Side-chain choices in a minibinder against a bifunctional aldolase

The target is bifunctional 4-hydroxy-2-oxoglutarate aldolase/2-dehydro-3-deoxy-phosphogluconate aldolase.

Target sequence: MRSIERVFPTGVCGVMRTDNADAAFQACLAAIEGGVGTIEITTTVPSWYEIIRGLIGTTLGKVPVGVGTVWDPGAVSDAKEAGADFVVTPVVLPEVAEACRKEDLLCVLGALSPTEIYHARLAGAHLVKVFPVAPVGGPDYIRSLQGPMGGVPLWASGGVEIDQIAAYLRLGVKAVGLTGALFPQDALMRRDMDSIRERATRAAQAAATVVAGAAGAAGAG

Starting binder, the first parent: GEEEFVENVLEALEVAMKESGKYSHGSVMLELRKLAKEKGVDEYPEEFQLRLYREFARAYEEYYKKNNGKTNEETFKDFLDIFRERMK

Predicted structure:
Amino acid sequence: MRSIERVFPTGVCGVMRTDNADAAFQACLAAIEGGVGTIEITTTVPSWYEIIRGLIGTTLGKVPVGVGTVWDPGAVSDAKEAGADFVVTPVVLPEVAEACRKEDLLCVLGALSPTEIYHARLAGAHLVKVFPVAPVGGPDYIRSLQGPMGGVPLWASGGVEIDQIAAYLRLGVKAVGLTGALFPQDALMRRDMDSIRERATRAAQAAATVVAGAAGAAGAG
Amino acid sequence: GEEEFVENVLEALEVAMKESGKYSHGSVMLELRKLAKEKGVDEYPEEFQLRLYREFARAYEEYYKKNNGKTNEETFKDFLDIFRERMK
Repeated sequence: MRSIERVFPTGVCGVMRTDNADAAFQACLAAIEGGVGTIEITTTVPSWYEIIRGLIGTTLGKVPVGVGTVWDPGAVSDAKEAGADFVVTPVVLPEVAEACRKEDLLCVLGALSPTEIYHARLAGAHLVKVFPVAPVGGPDYIRSLQGPMGGVPLWASGGVEIDQIAAYLRLGVKAVGLTGALFPQDALMRRDMDSIRERATRAAQAAATVVAGAAGAAGAG
Repeated sequence: GEEEFVENVLEALEVAMKESGKYSHGSVMLELRKLAKEKGVDEYPEEFQLRLYREFARAYEEYYKKNNGKTNEETFKDFLDIFRERMK
């Protein structure tokens, strides 16, 4: 199992959710070229297994990939076979967490409230995907969690915009998930890979400001 | 060397895709990867391998746009020509 830091090396994860397998593959490759460091493919994408294998093969395993929208342990076994680095659930699912432990995969359980986050950790999640953040207040919601939940590794997802990436990362989340902000439906339909590549570059640049800022602050002391 | 390797893969790719009849980006990439492995791409520098796959993806983007999404046996020569040019 790769560590959280190795699976999310930039702190930005592209979350691919579409019903067109070929557009999904093309768009993920464009996002990676643009600088996005991690990809999640949801099980709702047709041929997600083959897409994961294809992404790993074309990047020589240098870009972590995971499978999302996982409801059952059988998909965890398939994710391992495909070479995925992590599994993401939409809700707290202890049986999926146990399968991840057995397969030595990084387990990301979906949750929203403090009680659900607590139960995700009890179930064995290595990382908790707080979803959906935008409807409940975005960065302000994450900030509110930091008091009681201040030791739990968090991932913020659901309505995250590119200009919010730095705010989330400064709050100490391990990753932000981008869906429509990175993969807008109209760009997927038109196969506008230049637009997706540009969005990925903007996202990667936003995340890098946090790393650069942290290095500067450390050097000041 | 590398130029001969690319041409050998593309010659095999054209044959394989004609036999399969599946010309989507994913189908062509899967077959390209399989053929490249069979012909020893692992013996080449890692930089060449990554360049091969990156230029493939770019060539397919161009091919798709040039043909308004008509990706089939009749149009596939365009992909091969675009990819050859990009690998120069």

All structures and outcomes here are computed predictions, and none has been tested by experiment.

Should R33E and R58K be made in the binder, recognition of the target is predicted to deteriorate. Binder position 33 touches target G57 with either side chain. The new K58 keeps the salt bridge to target E33 but loses the arginine's packing against target E33 and R197, and binder R54 also leaves target E33. This sparser packing may explain the decline, though either mutation could be responsible. The parent stays.

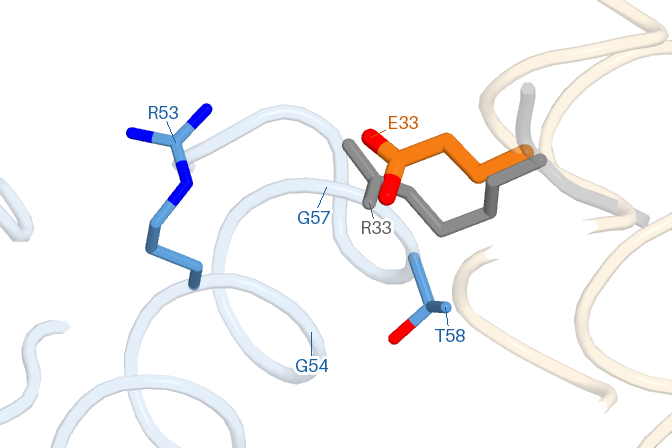
R33E beside target R53, G54, G57 and T58, with the old side chain gray, the new one orange and target residues blue. These views use one predicted model apiece and draw its polar contacts as dashes; the text counts only contacts that most of the models share.

With the parent as the baseline, R58W with K65Y sharply lowers predicted affinity. In the parent, R58 forms a salt bridge with target E33, as K65 does with target D194. The mutant has no reliably modelled placement on the target, so its contacts cannot be read. Trading both charges for bulky rings plausibly costs attraction and crowds the site. Neither mutation is kept.

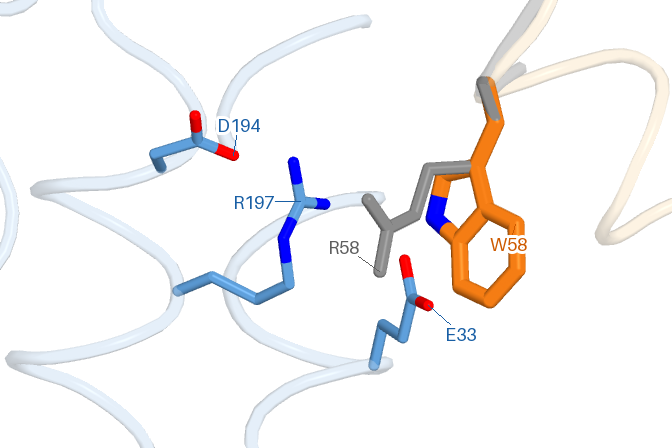
R58W overlaid on the parent's pose, with target E33, D194 and R197.

Q49M with L50Y yields a binder expected to grip the target far less firmly than the parent. Binder Q49 originally rests on target L60, and binder L50 lies against the target loop at T59, L60 and K62. No dependable arrangement emerges for the mutant. Tyrosine may be too large for this spot, but its effect cannot be separated from the methionine's, and both are dropped.

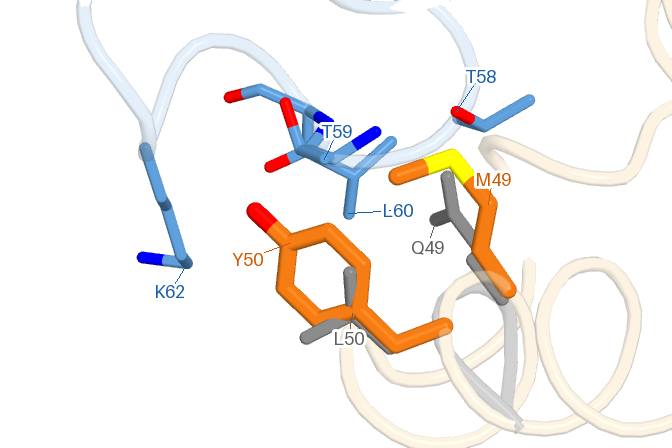
L50Y and Q49M overlaid on the parent's pose, with target T58, T59, L60 and K62.

The predicted affinity conferred by R58E trails that of the parent by a wide margin. How this mutant sits on the target is uncertain, but the parent suggests a cause: the arginine pairs with target E33, and glutamate would turn that attraction into repulsion. Nearby target R197 might seem to welcome an acid, yet it apparently does not compensate. The binder retains R58.

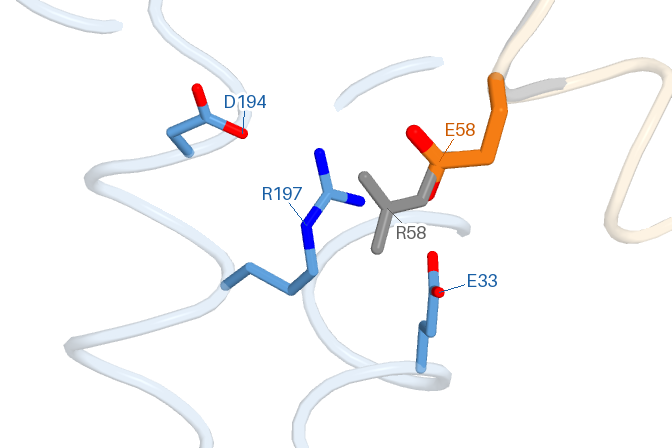
R58E overlaid on the parent's pose, with target E33, D194 and R197.

Should L50E and E61Q be made, modelled recognition deteriorates severely. The mutant finds no convincing position on the target. L50E puts a charge where leucine lay against target T59, L60 and K62, while E61Q removes the charge that paired with target R197. Shielding a carboxylate from water is costly, as losing a salt bridge can be, so either could contribute. The parent is unchanged.

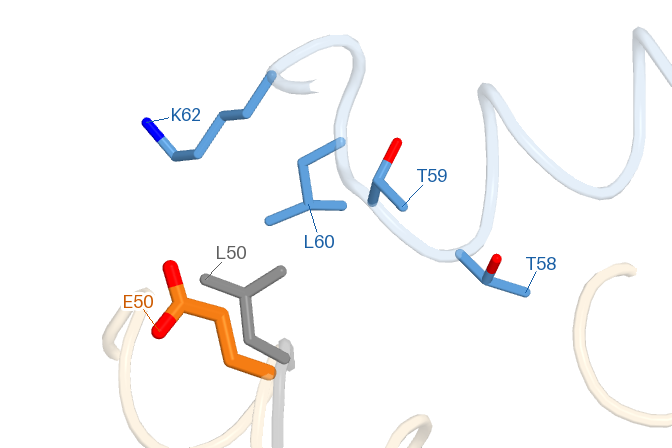
L50E overlaid on the parent's pose, with target T58, T59, L60 and K62.

Relative to the parent, R33L with R54K greatly raises predicted affinity. Where binder R33 touched only target G57, leucine covers target G57 and T58, a surface that probably suits a compact hydrophobic group better than a charged one. Binder K54 keeps the packing against target E33 and adds a salt bridge to it. Elsewhere, binder L30 meets target E50 and binder Y64 hydrogen-bonds to target R191, while binder E46 loses its packing against target K62. The gain cannot be assigned to either mutation alone, and the double mutant becomes the parent.

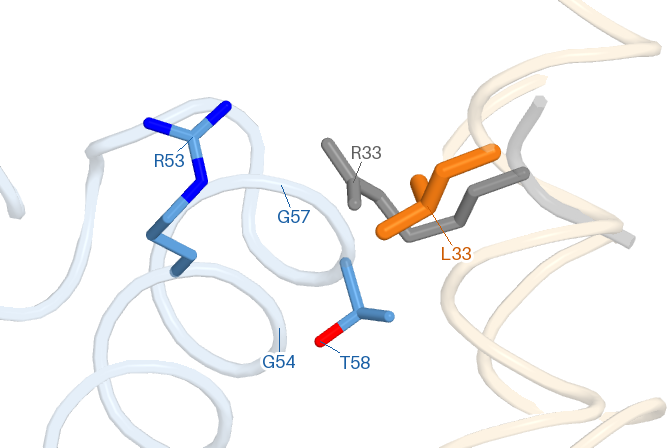
R33L with target R53, G54, G57 and T58.

H25Y with E61K yields a binder predicted to hold the target much less firmly than the new parent. The tyrosine preserves the histidine's backbone hydrogen bond to target D22 and its contacts with target F25 and Q26, and also reaches target L29. Binder K61 pairs with target D194, giving up the glutamate's salt bridge to target R197 and its contact with target M193. Binder K54 also loses hold of target E33, and binder R58 no longer packs against it. These losses along the binder's third helix point toward E61K, although it is not tested alone. Both mutations are discarded.

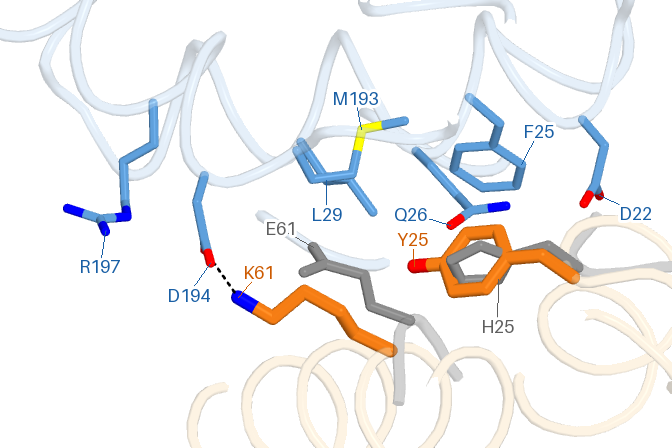
H25Y and E61K with target D22, F25, Q26, L29, M193, D194 and R197.

The computed affinity conferred by H25F exceeds that of the parent. Like tyrosine, phenylalanine keeps the backbone bond to target D22 and extends the packing from target F25 and Q26 to L29. A larger, nonpolar ring seems to match this largely hydrophobic patch better than histidine. Binder L30 moves from target E50 to target F25, binder L33 adds target G54, and binder K65 pairs with target D194, while binder Y64 loses its hydrogen bond. Because H25F is the only mutation, it earns the credit and joins the parent.

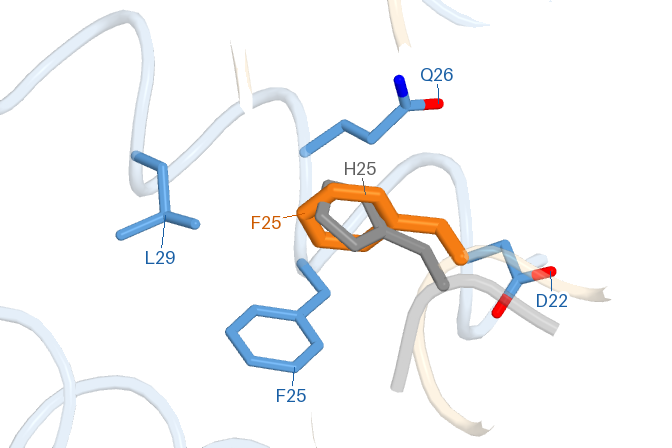
H25F with target D22, F25, Q26 and L29.

Should L33I be made, recognition is expected to deteriorate steeply. The leucine lies across target G54, G57 and T58, whereas the isoleucine meets target E50 and R53, and the whole binder shifts. New contacts form around target A21 and D22, but binder F25, M29 and E46 part from target Q26, T58 and L60, respectively. Isoleucine branches closer to the backbone and may fit poorly against this glycine-rich stretch of helix. Hydrophobicity alone appears insufficient, and L33 stays.

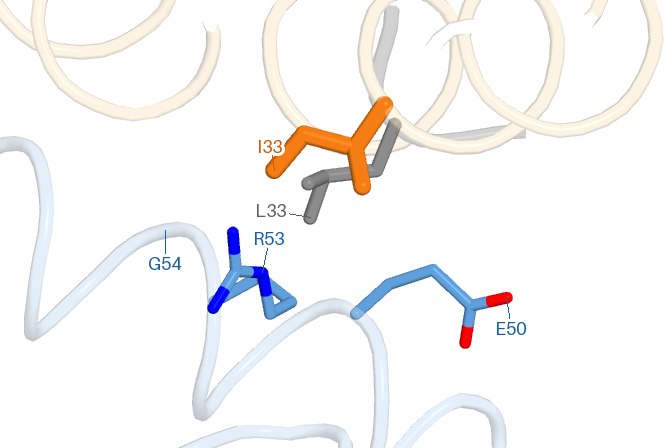
L33I with target E50, R53 and G54, the parent overlaid on the mutant's pose.

Taking the parent as the baseline, G26V with K65R raises modelled affinity. Binder G26 offered only a backbone hydrogen bond to target D22. Valine keeps it and adds packing against target A21 and F25. Binder R65 makes no lasting contact, so the lysine's salt bridge to target D194 disappears. Binder L30 returns from target F25 to E50, and binder L50 leaves target K62. The valine's hydrophobic contacts are the likelier source of the gain, though no mutant isolates them. Both mutations are carried forward.

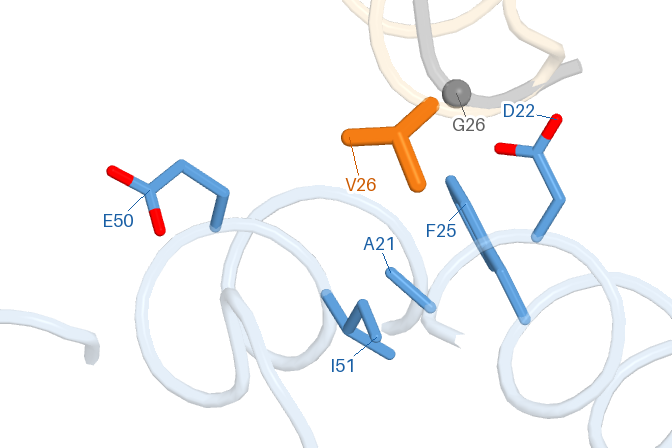
G26V with target A21, D22, F25, E50 and I51.

Y53F with K54R yields a binder predicted to grip about as firmly as the parent. Either ring at binder position 53 rests on target T58, suggesting that the hydroxyl adds little. Arginine at binder position 54 still touches target E33 but lacks the lysine's salt bridge. That loss has no evident cost in this pairing, a caution against crediting the earlier large gain to the bridge. The parent is retained.

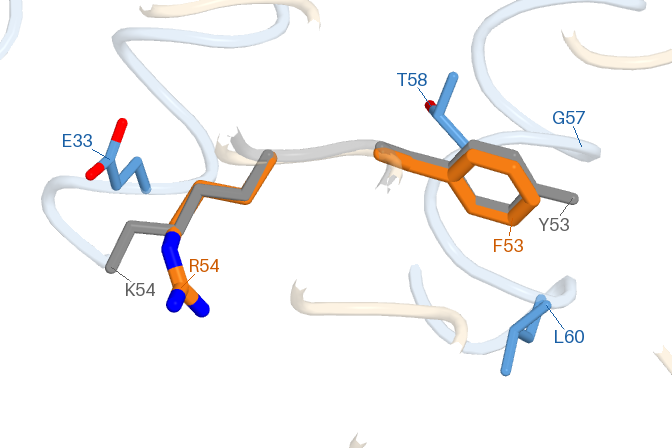
Y53F and K54R with target E33, G57, T58 and L60.

The expected affinity conferred by L30T with R58F roughly equals that of the parent. The threonine gives up the leucine's contact with target E50. The phenylalanine lies against target E33 and R197, losing the arginine's salt bridge to the former but also its like-charge proximity to the latter. These effects may cancel, so a positive charge at binder position 58 seems dispensable in this setting. Neither mutation is adopted.

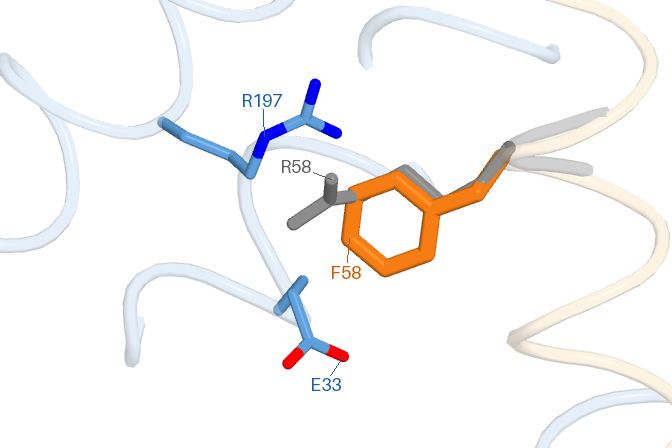
R58F with target E33 and R197.

Should Y53F and Y64F be made, predicted recognition continues essentially unaltered. The rings still meet target T58 and R191, respectively, and binder R58 gains packing against target E33. Both tyrosines appear to act through their rings more than their hydroxyls. The parent remains as it is.

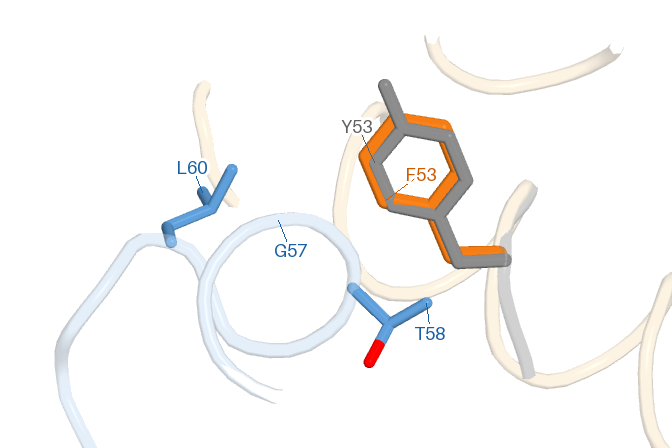
Y53F with target G57, T58 and L60.

Compared with the parent, V6I with M29H keeps computed affinity near baseline. Binder position 6, in the first helix, has no persistent target contact in either form. Binder M29 lies against target F25 and T58. Histidine keeps the first contact and replaces the second with a hydrogen bond, while binder L33 slips off target T58. The polar bond may offset the lost packing, and the mutant is set aside.

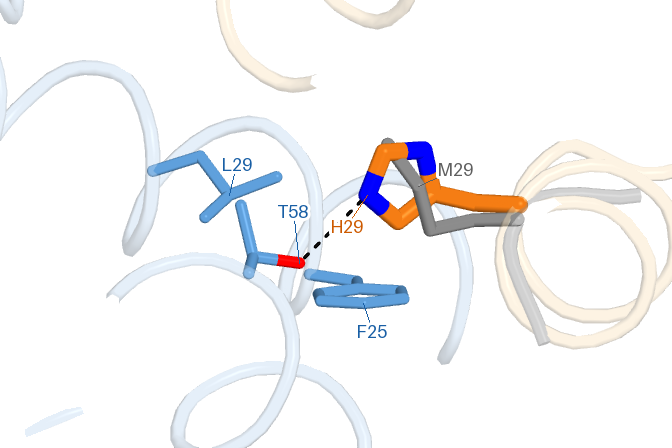
M29H with target F25, L29 and T58.

Y64Q yields a binder modelled to hold the target about as firmly as the parent. The tyrosine leans on target R191, whereas glutamine hydrogen-bonds to target Q26. One modest interaction seems to replace another, and the parent keeps Y64.

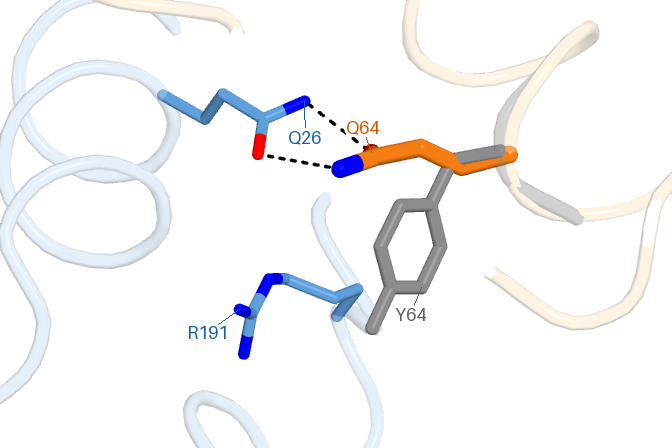
Y64Q with target Q26 and R191.

The best design overall carries H25F, G26V, R33L, R54K and K65R, and it is predicted to bind far better than the starting binder.

Its sequence: GEEEFVENVLEALEVAMKESGKYSFVSVMLELLKLAKEKGVDEYPEEFQLRLYKEFARAYEEYYRKNNGKTNEETFKDFLDIFRERMK

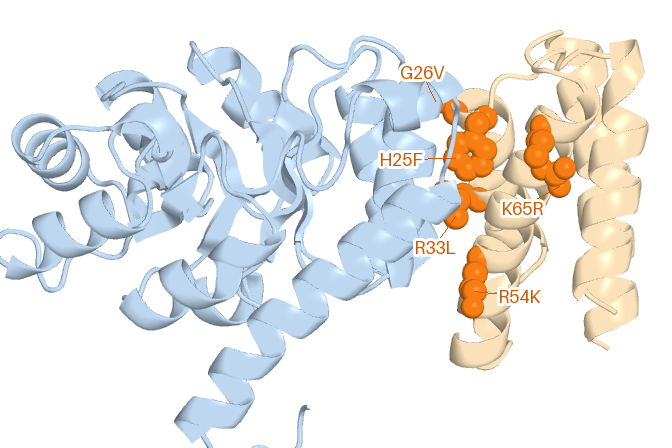
The whole final complex, with the target pale blue, the binder pale orange and side chains that differ from the start as orange spheres.

Against this target, the predictions favor well-fitted hydrophobic side chains on the binder's second helix. Phenylalanine at position 25 covers target F25, Q26 and L29, and valine at 26 meets target A21 and F25, with both keeping backbone hydrogen bonds to target D22. Leucine at 33 lies over target G54, G57 and T58. The evidence is most direct at binder positions 25 and 33, where single mutations change the outcome.

On the binder's third helix, the favored design sets E46, Q49 and L50 against the target loop around L60, a ring at 53 against target T58, lysine or arginine at 54 beside target E33, and glutamate at 61 opposite target R197. Binder positions 29, 30 and 64 tolerate the alternatives tried, and position 58 accepts arginine or, alongside L30T, phenylalanine.

The predictions argue most clearly against isoleucine at binder position 33 and glutamate at 58. They also disfavor glutamate at 33, tyrosine or glutamate at 50, tryptophan at 58 and removal of the acid at 61, although each of these is seen only together with another mutation.